# Fitting a minibinder to a charged and hydrophobic helical surface

A binder for this site must cover exposed hydrophobic side chains while accommodating charges of both signs right beside them. The target was a PBP domain-containing protein from Gammaproteobacteria, and the starting design was a 76-residue helical minibinder. Structures were computed rather than measured, as was every judgment that binding rose, fell or held steady.

Target: MVGHADLPAEALAAHSARAIFAMRQRSWPDGQAARVFVLPDDHPVHVEFTKAVLGVFPHQLRLAWDRQIFSGSGQAPQRVNSESEMVERVASTPGAVGYATRGAINARVRIIPVE

Starting binder: SNRVVQLMNQAERLIMQRIPEKAEEMMGRLNAILKKHRIKLANARGGADRQRILRDAAVDIEALIAEVEAVPPAPN

Folding the sequences together gives this model.
């Protein structure tokens, strides 16, 4: 998991990461808005992150977003089309969180472990 | 709660519990229905347009549920 430099580098519990990426938790504990970015549902990096880190299938995560859209209570995360765009958007957006493979990560973003 | 959300939950439960051997196919069809209507919602012009889109989404999900219910259930 990668985050904007203003976020703490402390590990995040897997259930907290799930709540943030499902758009059920819209703020960090300090009250700052959580700004979530995702790759397309079928992107291999997205599939691996959802399964290995969030413990859900991509379609389960999509359905969680759709419940908020159709109820009018929220929106899906912003989509990026590449790992390069993911890193750029997270680096430039306060409170932002996303994911990328080690090869795409650079010093502009903070690595946040998920436990 | 919202009628569409209730139907989404019902469809997911039926697909996963009643016909798990077809779950990938049928969840894909549910997702395609939802994608169609959320694109329309993103372009909706006012509350009346939103309500029409939600009503049409409910009709499509109800049709999928009926199709799932017509498939014989998986053995225990």
């Amino acid at each position: 998991m990668v985050g904007h430099a203003d976020l703490p580098a402390e590990a995040l519990a897997a259930h907290s990461a799930r709540a943030i990426f499902a758009m059920r938790q819209r703020s960090w504990p300090d009250g700052q808005a959580a700004r979530v970015f995702v790759l397309p549902d079928d992107h291999p990096v997205h599939v691996e992150f959802t399964k290995a880190v969030l413990g859900v299938f991509p379609h389960q995560l999509r359905l969680a977003w759709d419940r908020q859209i159709f109820s009018g209570s929220g929106q899906a995360p912003q989509r990026v089309n590449s790992e390069s765009e993911m890193v750029e958007r997270v680096a430039s957006t306060p409170g932002a969180v996303g994911y990328a493979t080690r090869g795409a990560i650079n010093a502009r973003v903070r690595i946040i472990p998920v436990e | 709660s919202n009628r569409v959300v209730q139907l989404m939950n019902q469809a997911e439960r039926l697909i996963m519990q009643r016909i798990p051997e077809k779950a990938e196919e049928m969840m894909g069809r549910l997702n395609a229905i939802l994608k169609k209507h959320r694109i329309k919602l993103a372009n909706a012009r006012g509350g009346a347009d939103r309500q029409r889109i939600l009503r049409d989404a409910a009709v499509d999900i109800e049709a999928l549920i009926a199709e799932v219910e017509a498939v014989p259930p998986a053995p225990n």

The target's largely helical site included His59, Arg62, Leu63, Asp66, Arg67, Ile69, Phe70 and Ser71. All lower-numbered residues below belong to the binder. Each variant was built on and compared with the baseline, the best design up to that point.

## Around the target's Phe70

Val5Ser + Arg50Val replaced a helix 1 valine resting on Arg67, Phe70 and Ser71, and a helix 3 arginine hydrogen-bonded to the Phe70 backbone. The variant was a poorer predicted binder. Ser5 bonded to the Arg67 backbone, but that apparently could not repay the lost packing and Val50's lack of contact.

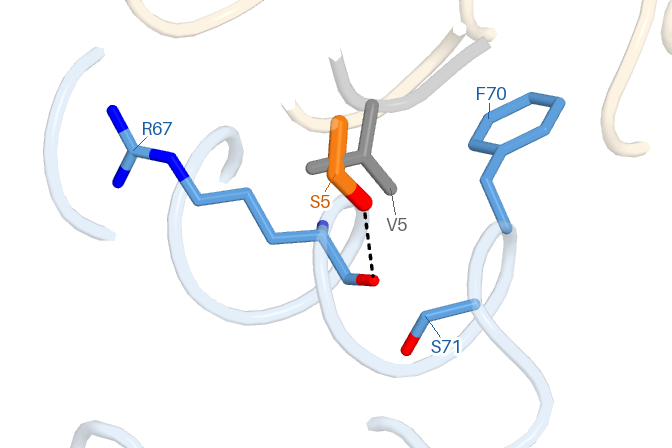
Val5Ser beside Arg67, Phe70 and Ser71, with the old side chain gray, the new one orange and target residues blue. The close-ups each come from a single predicted structure, whose polar contacts are dashed; the discussion ignores those that don't recur across predictions.

In Asn2Met + Arg38His, the asparagine had bonded to the Phe70 backbone, while the helix 2 arginine had formed a salt bridge with Asp66 and lain against Arg62, Ile69 and Phe70. The pair was predicted to impair binding severely. No reliable bound structure emerged, though a shorter, mostly neutral histidine would plausibly struggle to maintain the salt bridge.

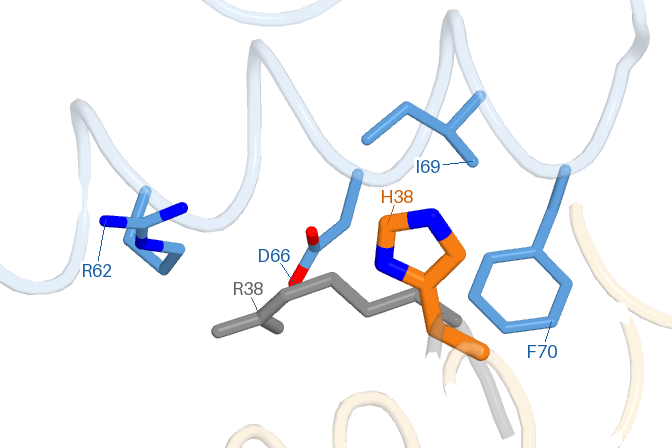
Arg38His with target Arg62, Asp66, Ile69 and Phe70.

Val5Ile + Leu54Phe enlarged that same valine and a helix 3 leucine that only grazed Phe70. This was computed to be unfavorable. Phe54 reached Phe70, but Ile5 retained only Arg67, suggesting that the added bulk shifted contacts without improving the fit.

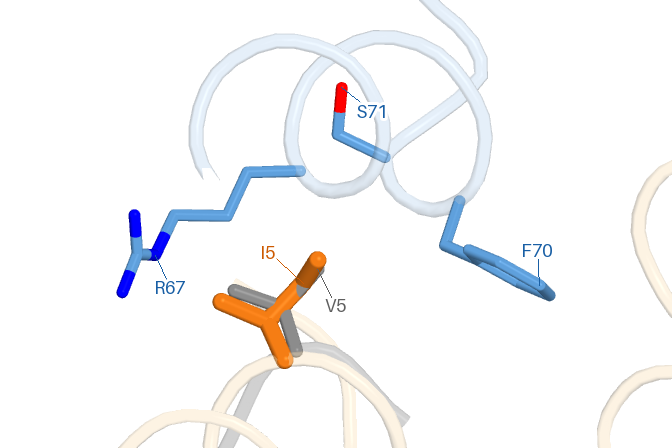
Val5Ile with target Arg67, Phe70 and Ser71.

Asn2Tyr + Leu41Gln altered Asn2's backbone-bonding amide and a helix 2 leucine lying against Phe70. By the model, the variant was much less likely to bind. Tyr2 found no stable partner, Gln41 scarcely reached the ring, and Arg38 lost its hold on it too. A polar amide was probably poor cover for phenylalanine, although either mutation could have been responsible.

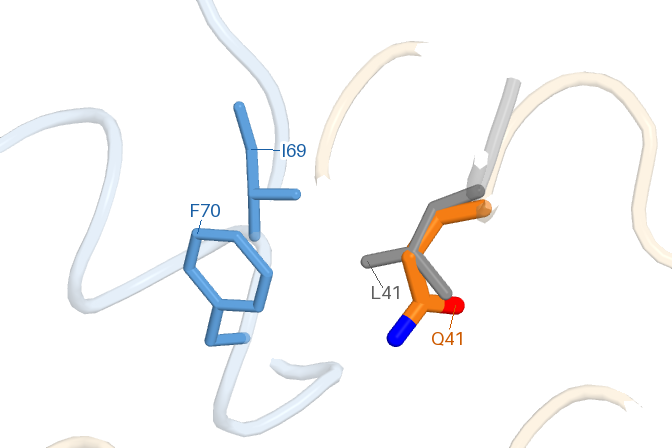
Leu41Gln with target Ile69 and Phe70.

## From His59 across the middle of the site

Glu21His + Met27Ile changed a loop residue with no lasting target contact and a helix 2 methionine touching His59. The combination was predicted to improve binding and became the baseline. His21 remained unengaged and Ile27 still met His59. Meanwhile Glu12 traded its salt bridge with Arg67 for a hydrogen bond and packing with His59, which Met16 now also touched. The stiffer, branched isoleucine may have helped organize this patch, but its contribution was not isolated.

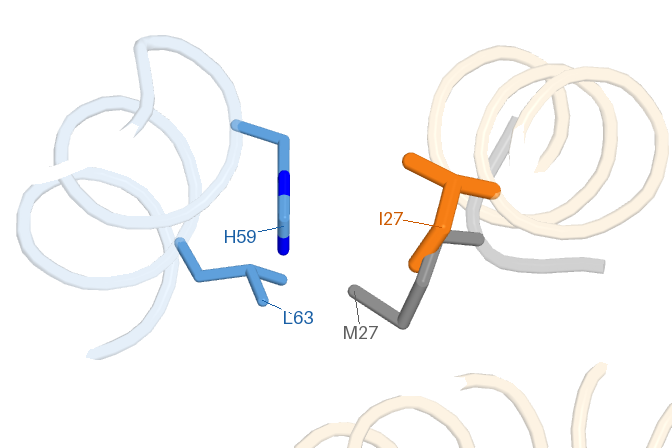
Met27Ile with target His59 and Leu63.

Glu12Tyr + Arg38Thr replaced the glutamate contacting His59 and Leu63 along with Asp66's salt-bridge partner. It was predicted to be highly damaging. Tyr12 preserved the glutamate's contacts, and Thr38 still touched Ile69 and Phe70, but the salt bridge disappeared and Met16 left His59. Losing the charge pair was a likely cost.

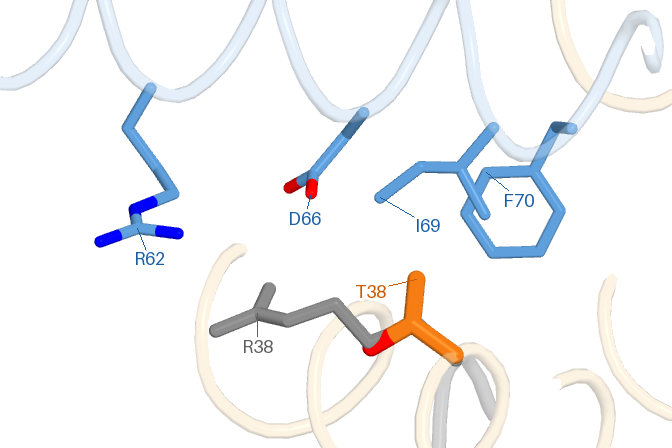
Arg38Thr with target Arg62, Asp66, Ile69 and Phe70.

Leu30Asn + Leu54Phe involved leucines that merely brushed Leu63 and Phe70, respectively. The result was a far poorer predicted binder. Phe54 again met Phe70 and Val5 reached Ser71, but Asn30 made no stable contact, Glu12 left His59 and Arg38 left Phe70. The leucines may have mattered for the binder's own helix packing.

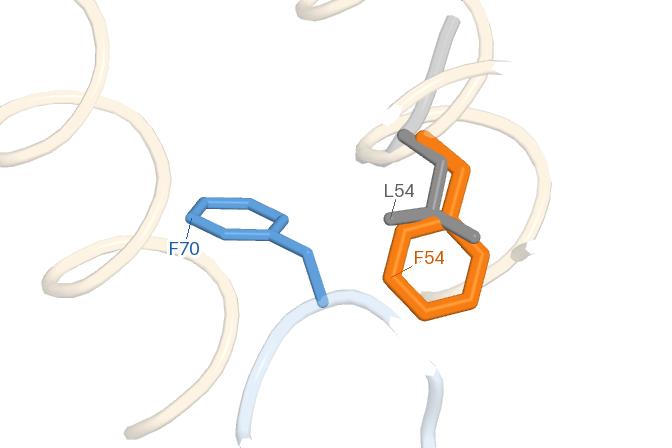
Leu54Phe with target Phe70.

Met8Val + Arg50Met shortened a helix 1 methionine spanning Asp66, Arg67 and Phe70 and removed Arg50's hydrogen-bonding group. The computed effect was strongly unfavorable. Val8 reached only Arg67, and Met50 had no steady partner. Val5 picked up Phe70 and Ser71, while Glu12 returned to Arg67 and both it and Met16 left His59. Valine seemed too short to bridge the site.

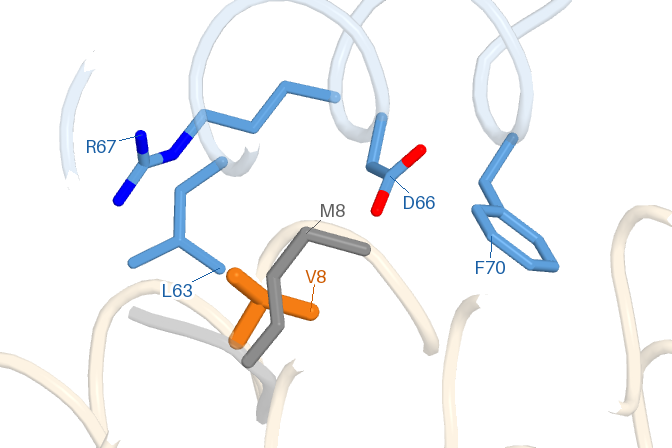
Met8Val with target Leu63, Asp66, Arg67 and Phe70.

Glu12Ala + Leu34Tyr trimmed His59's hydrogen-bond partner and enlarged a helix 2 leucine seated on Asp66 and Phe70. Predicted binding was badly impaired. The complex was too uncertain for contacts to be read; alanine's inability to hydrogen-bond through its side chain and crowding by tyrosine were both possible causes.

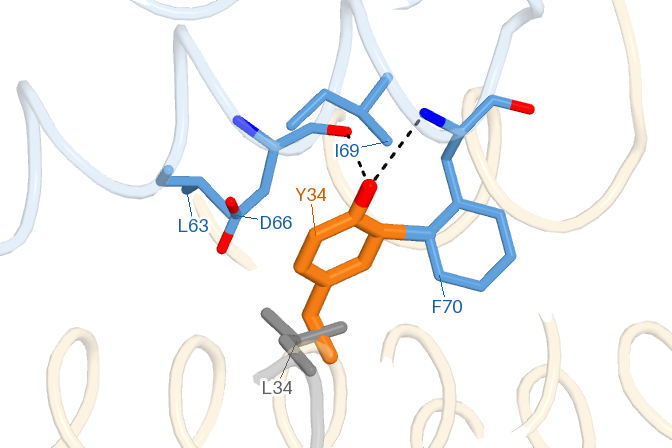
Leu34Tyr with target Leu63, Asp66, Ile69 and Phe70.

## Arg67 and the rim of Phe70

Val5Ala + Ala42Glu shrank the valine, which in this baseline packed on Arg67, and charged a helix 2 position with no regular target contact. The model made this variant far less likely to bind. Ala5 still touched Arg67 and Glu42 engaged nothing, yet Met8 and Arg38 both lost Phe70. Looser coverage of the ring may have been the cost, though the contacts did not reveal its origin.

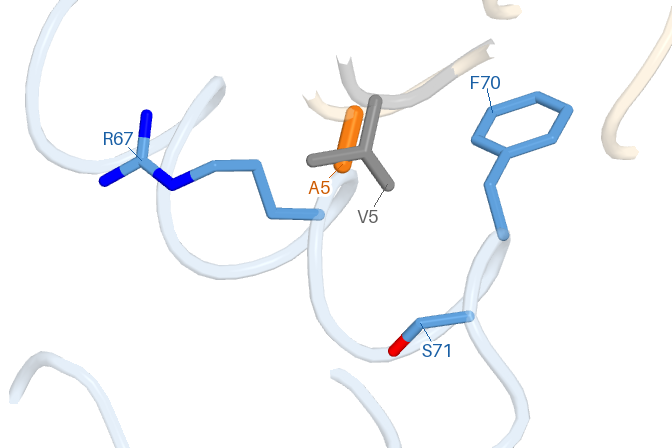
Val5Ala with target Arg67, Phe70 and Ser71.

Glu12Gln + Arg50Leu neutralized the residues bonded to His59 and the Phe70 backbone. It was predicted to be damaging. Gln12 kept Leu63 but bonded to Arg67 instead, and Leu50 made no lasting contact. Val5 gained Ser71, while Met8 lost Phe70 and Met16 lost His59. Both ends of the interface appeared to loosen.

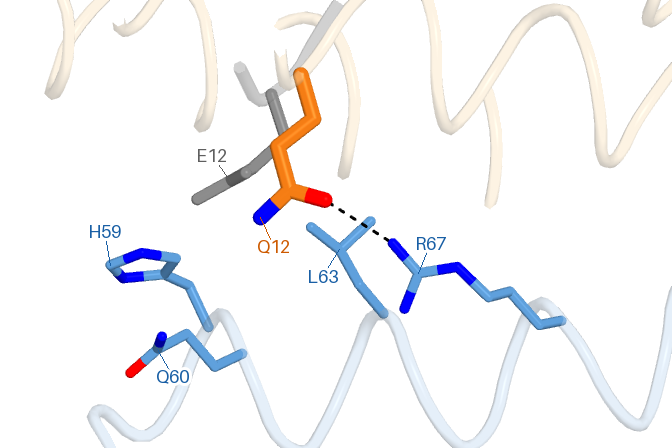
Glu12Gln with target His59, Gln60, Leu63 and Arg67.

Val5Ala + His37Phe paired the same truncation beside Arg67 with replacement of a helix 2 histidine lying on Phe70. This made a poorer predicted binder. Both new residues kept their partners, and Arg38 shifted its packing from Arg62 to Asp66. These small differences did not explain the decline.

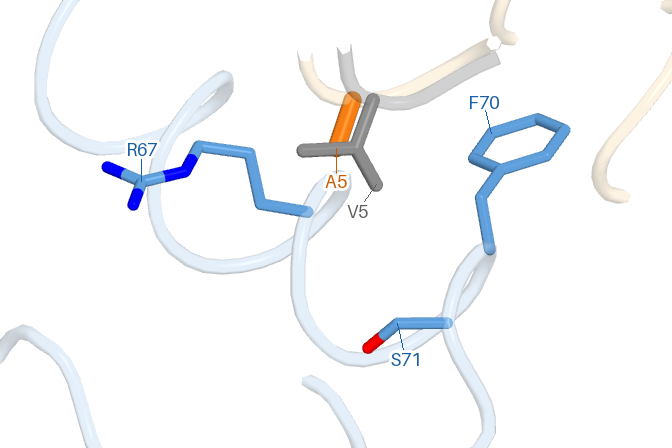
Val5Ala with target Arg67, Phe70 and Ser71.

Ile27Val + Arg50Ser shortened the side chains contacting His59 and the Phe70 backbone. The change was computed to be unfavorable. Val27 still touched His59, but Ser50 lost contact, and the Met8–Phe70 and Met16–His59 packing lapsed. Serine presumably lacked the reach for a bond that valine, methionine and leucine had also failed to supply.

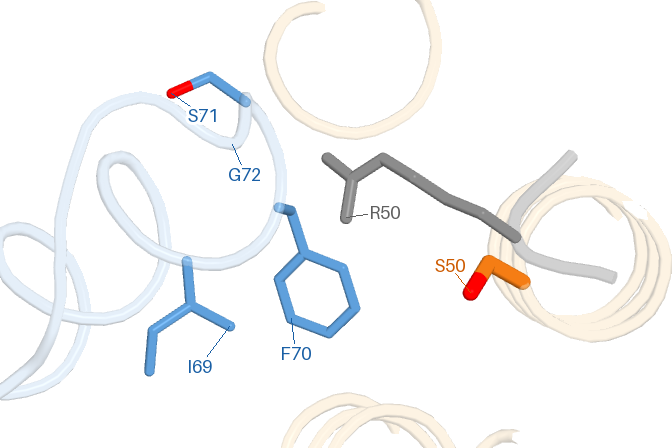
Arg50Ser with target Ile69, Phe70, Ser71 and Gly72.

## Arg62, Asp66 and their neighbors

Asn9Glu + Arg38Tyr replaced a helix 1 asparagine hydrogen-bonded to Arg67 and the arginine paired with Asp66. It was predicted to impair binding greatly. Glu9 packed on Arg67 without forming a salt bridge, and Tyr38 kept only Phe70. Glu24 displaced Glu12 and Met16 as a His59 contact, and Val5 gained Phe70 and Ser71. Arg38's pairing with Asp66 probably outweighed any repulsion from nearby Arg62.

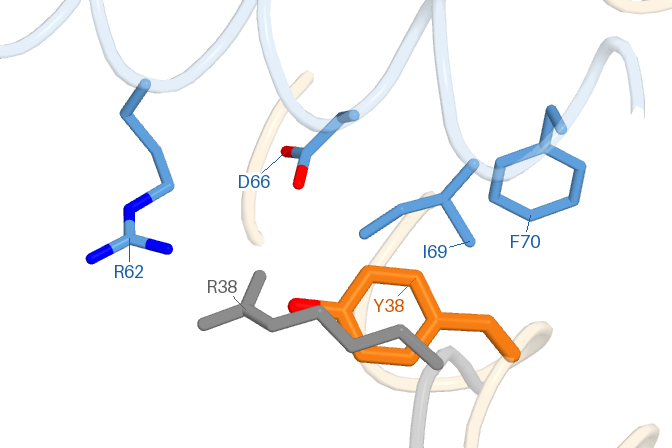
Arg38Tyr with target Arg62, Asp66, Ile69 and Phe70.

Arg29Lys + Asn31Leu changed two helix 2 residues, the first without steady target contact and the second just skimming His59 and Arg62. The variant was predicted to be advantageous and became the baseline. Lys29 stayed unengaged, whereas Leu31 settled against Arg62. Leucine may have suited the hydrocarbon stem of that arginine, though neither mutation was tested alone.

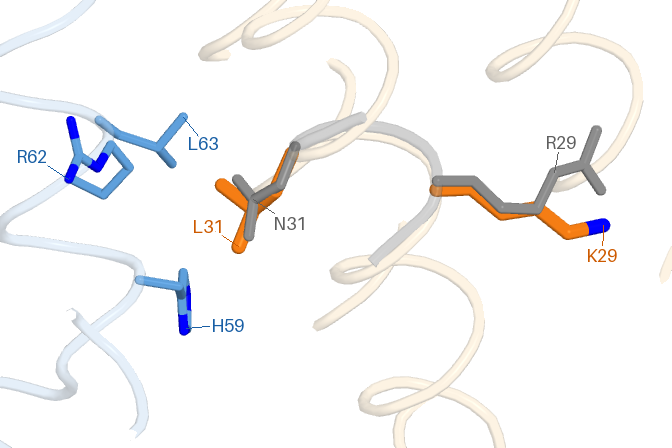
Asn31Leu and Arg29Lys with target His59, Arg62 and Leu63.

Glu12Arg + Leu34Glu reversed the charge beside His59 and Leu63 and put an acid in place of the leucine covering Asp66 and Phe70. A much poorer predicted binder resulted. No dependable binding arrangement was found, perhaps because Glu34 would face Asp66 and Arg12 would approach Arg67, pairing like charges.

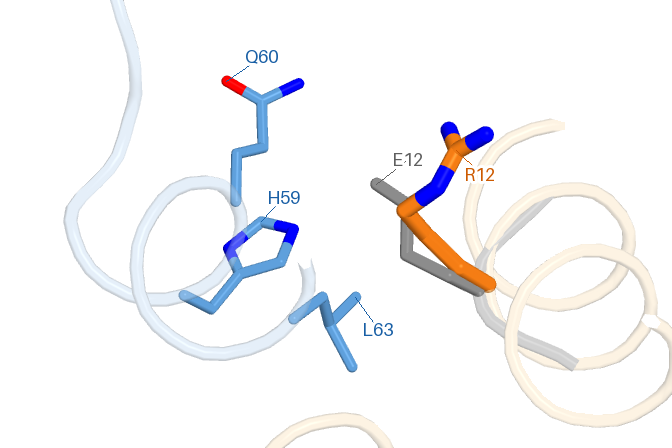
Glu12Arg, overlaid on the earlier design's pose, with target His59, Gln60 and Leu63.

## What the site asks of a binder

The best design carried Glu21His + Met27Ile + Arg29Lys + Asn31Leu. It was a far better predicted binder than the start, with a confidently modelled interface.

Final binder: SNRVVQLMNQAERLIMQRIPHKAEEMIGKLLAILKKHRIKLANARGGADRQRILRDAAVDIEALIAEVEAVPPAPN

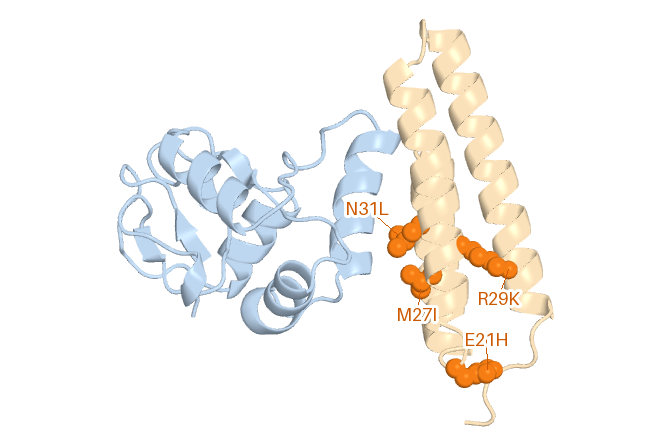
The final complex, with the target pale blue, the binder pale orange and side chains differing from the start as orange spheres.

Because mutations came in pairs, preferences at single positions remained inferences. The predictions favored surrounding the target's Phe70 with the binder's Val4, Met8, Leu34, His37 and Leu41, with long arginines at 38 to pair with Asp66 and at 50 to reach the Phe70 backbone. Along Arg67, they favored a compact valine at 5 and a hydrogen-bonding asparagine at 9. At the other end, they favored Glu12 bonding to His59, hydrophobic Met16 and Ile27 beside it, and Leu31 against Arg62.

They argued against removing either arginine, shortening Met8, resizing Val5, or putting polar or bulkier residues in place of the leucines at 30, 34, 41 and 54. The favored changes lay toward the edge of the interface and left the side chains around Phe70 intact.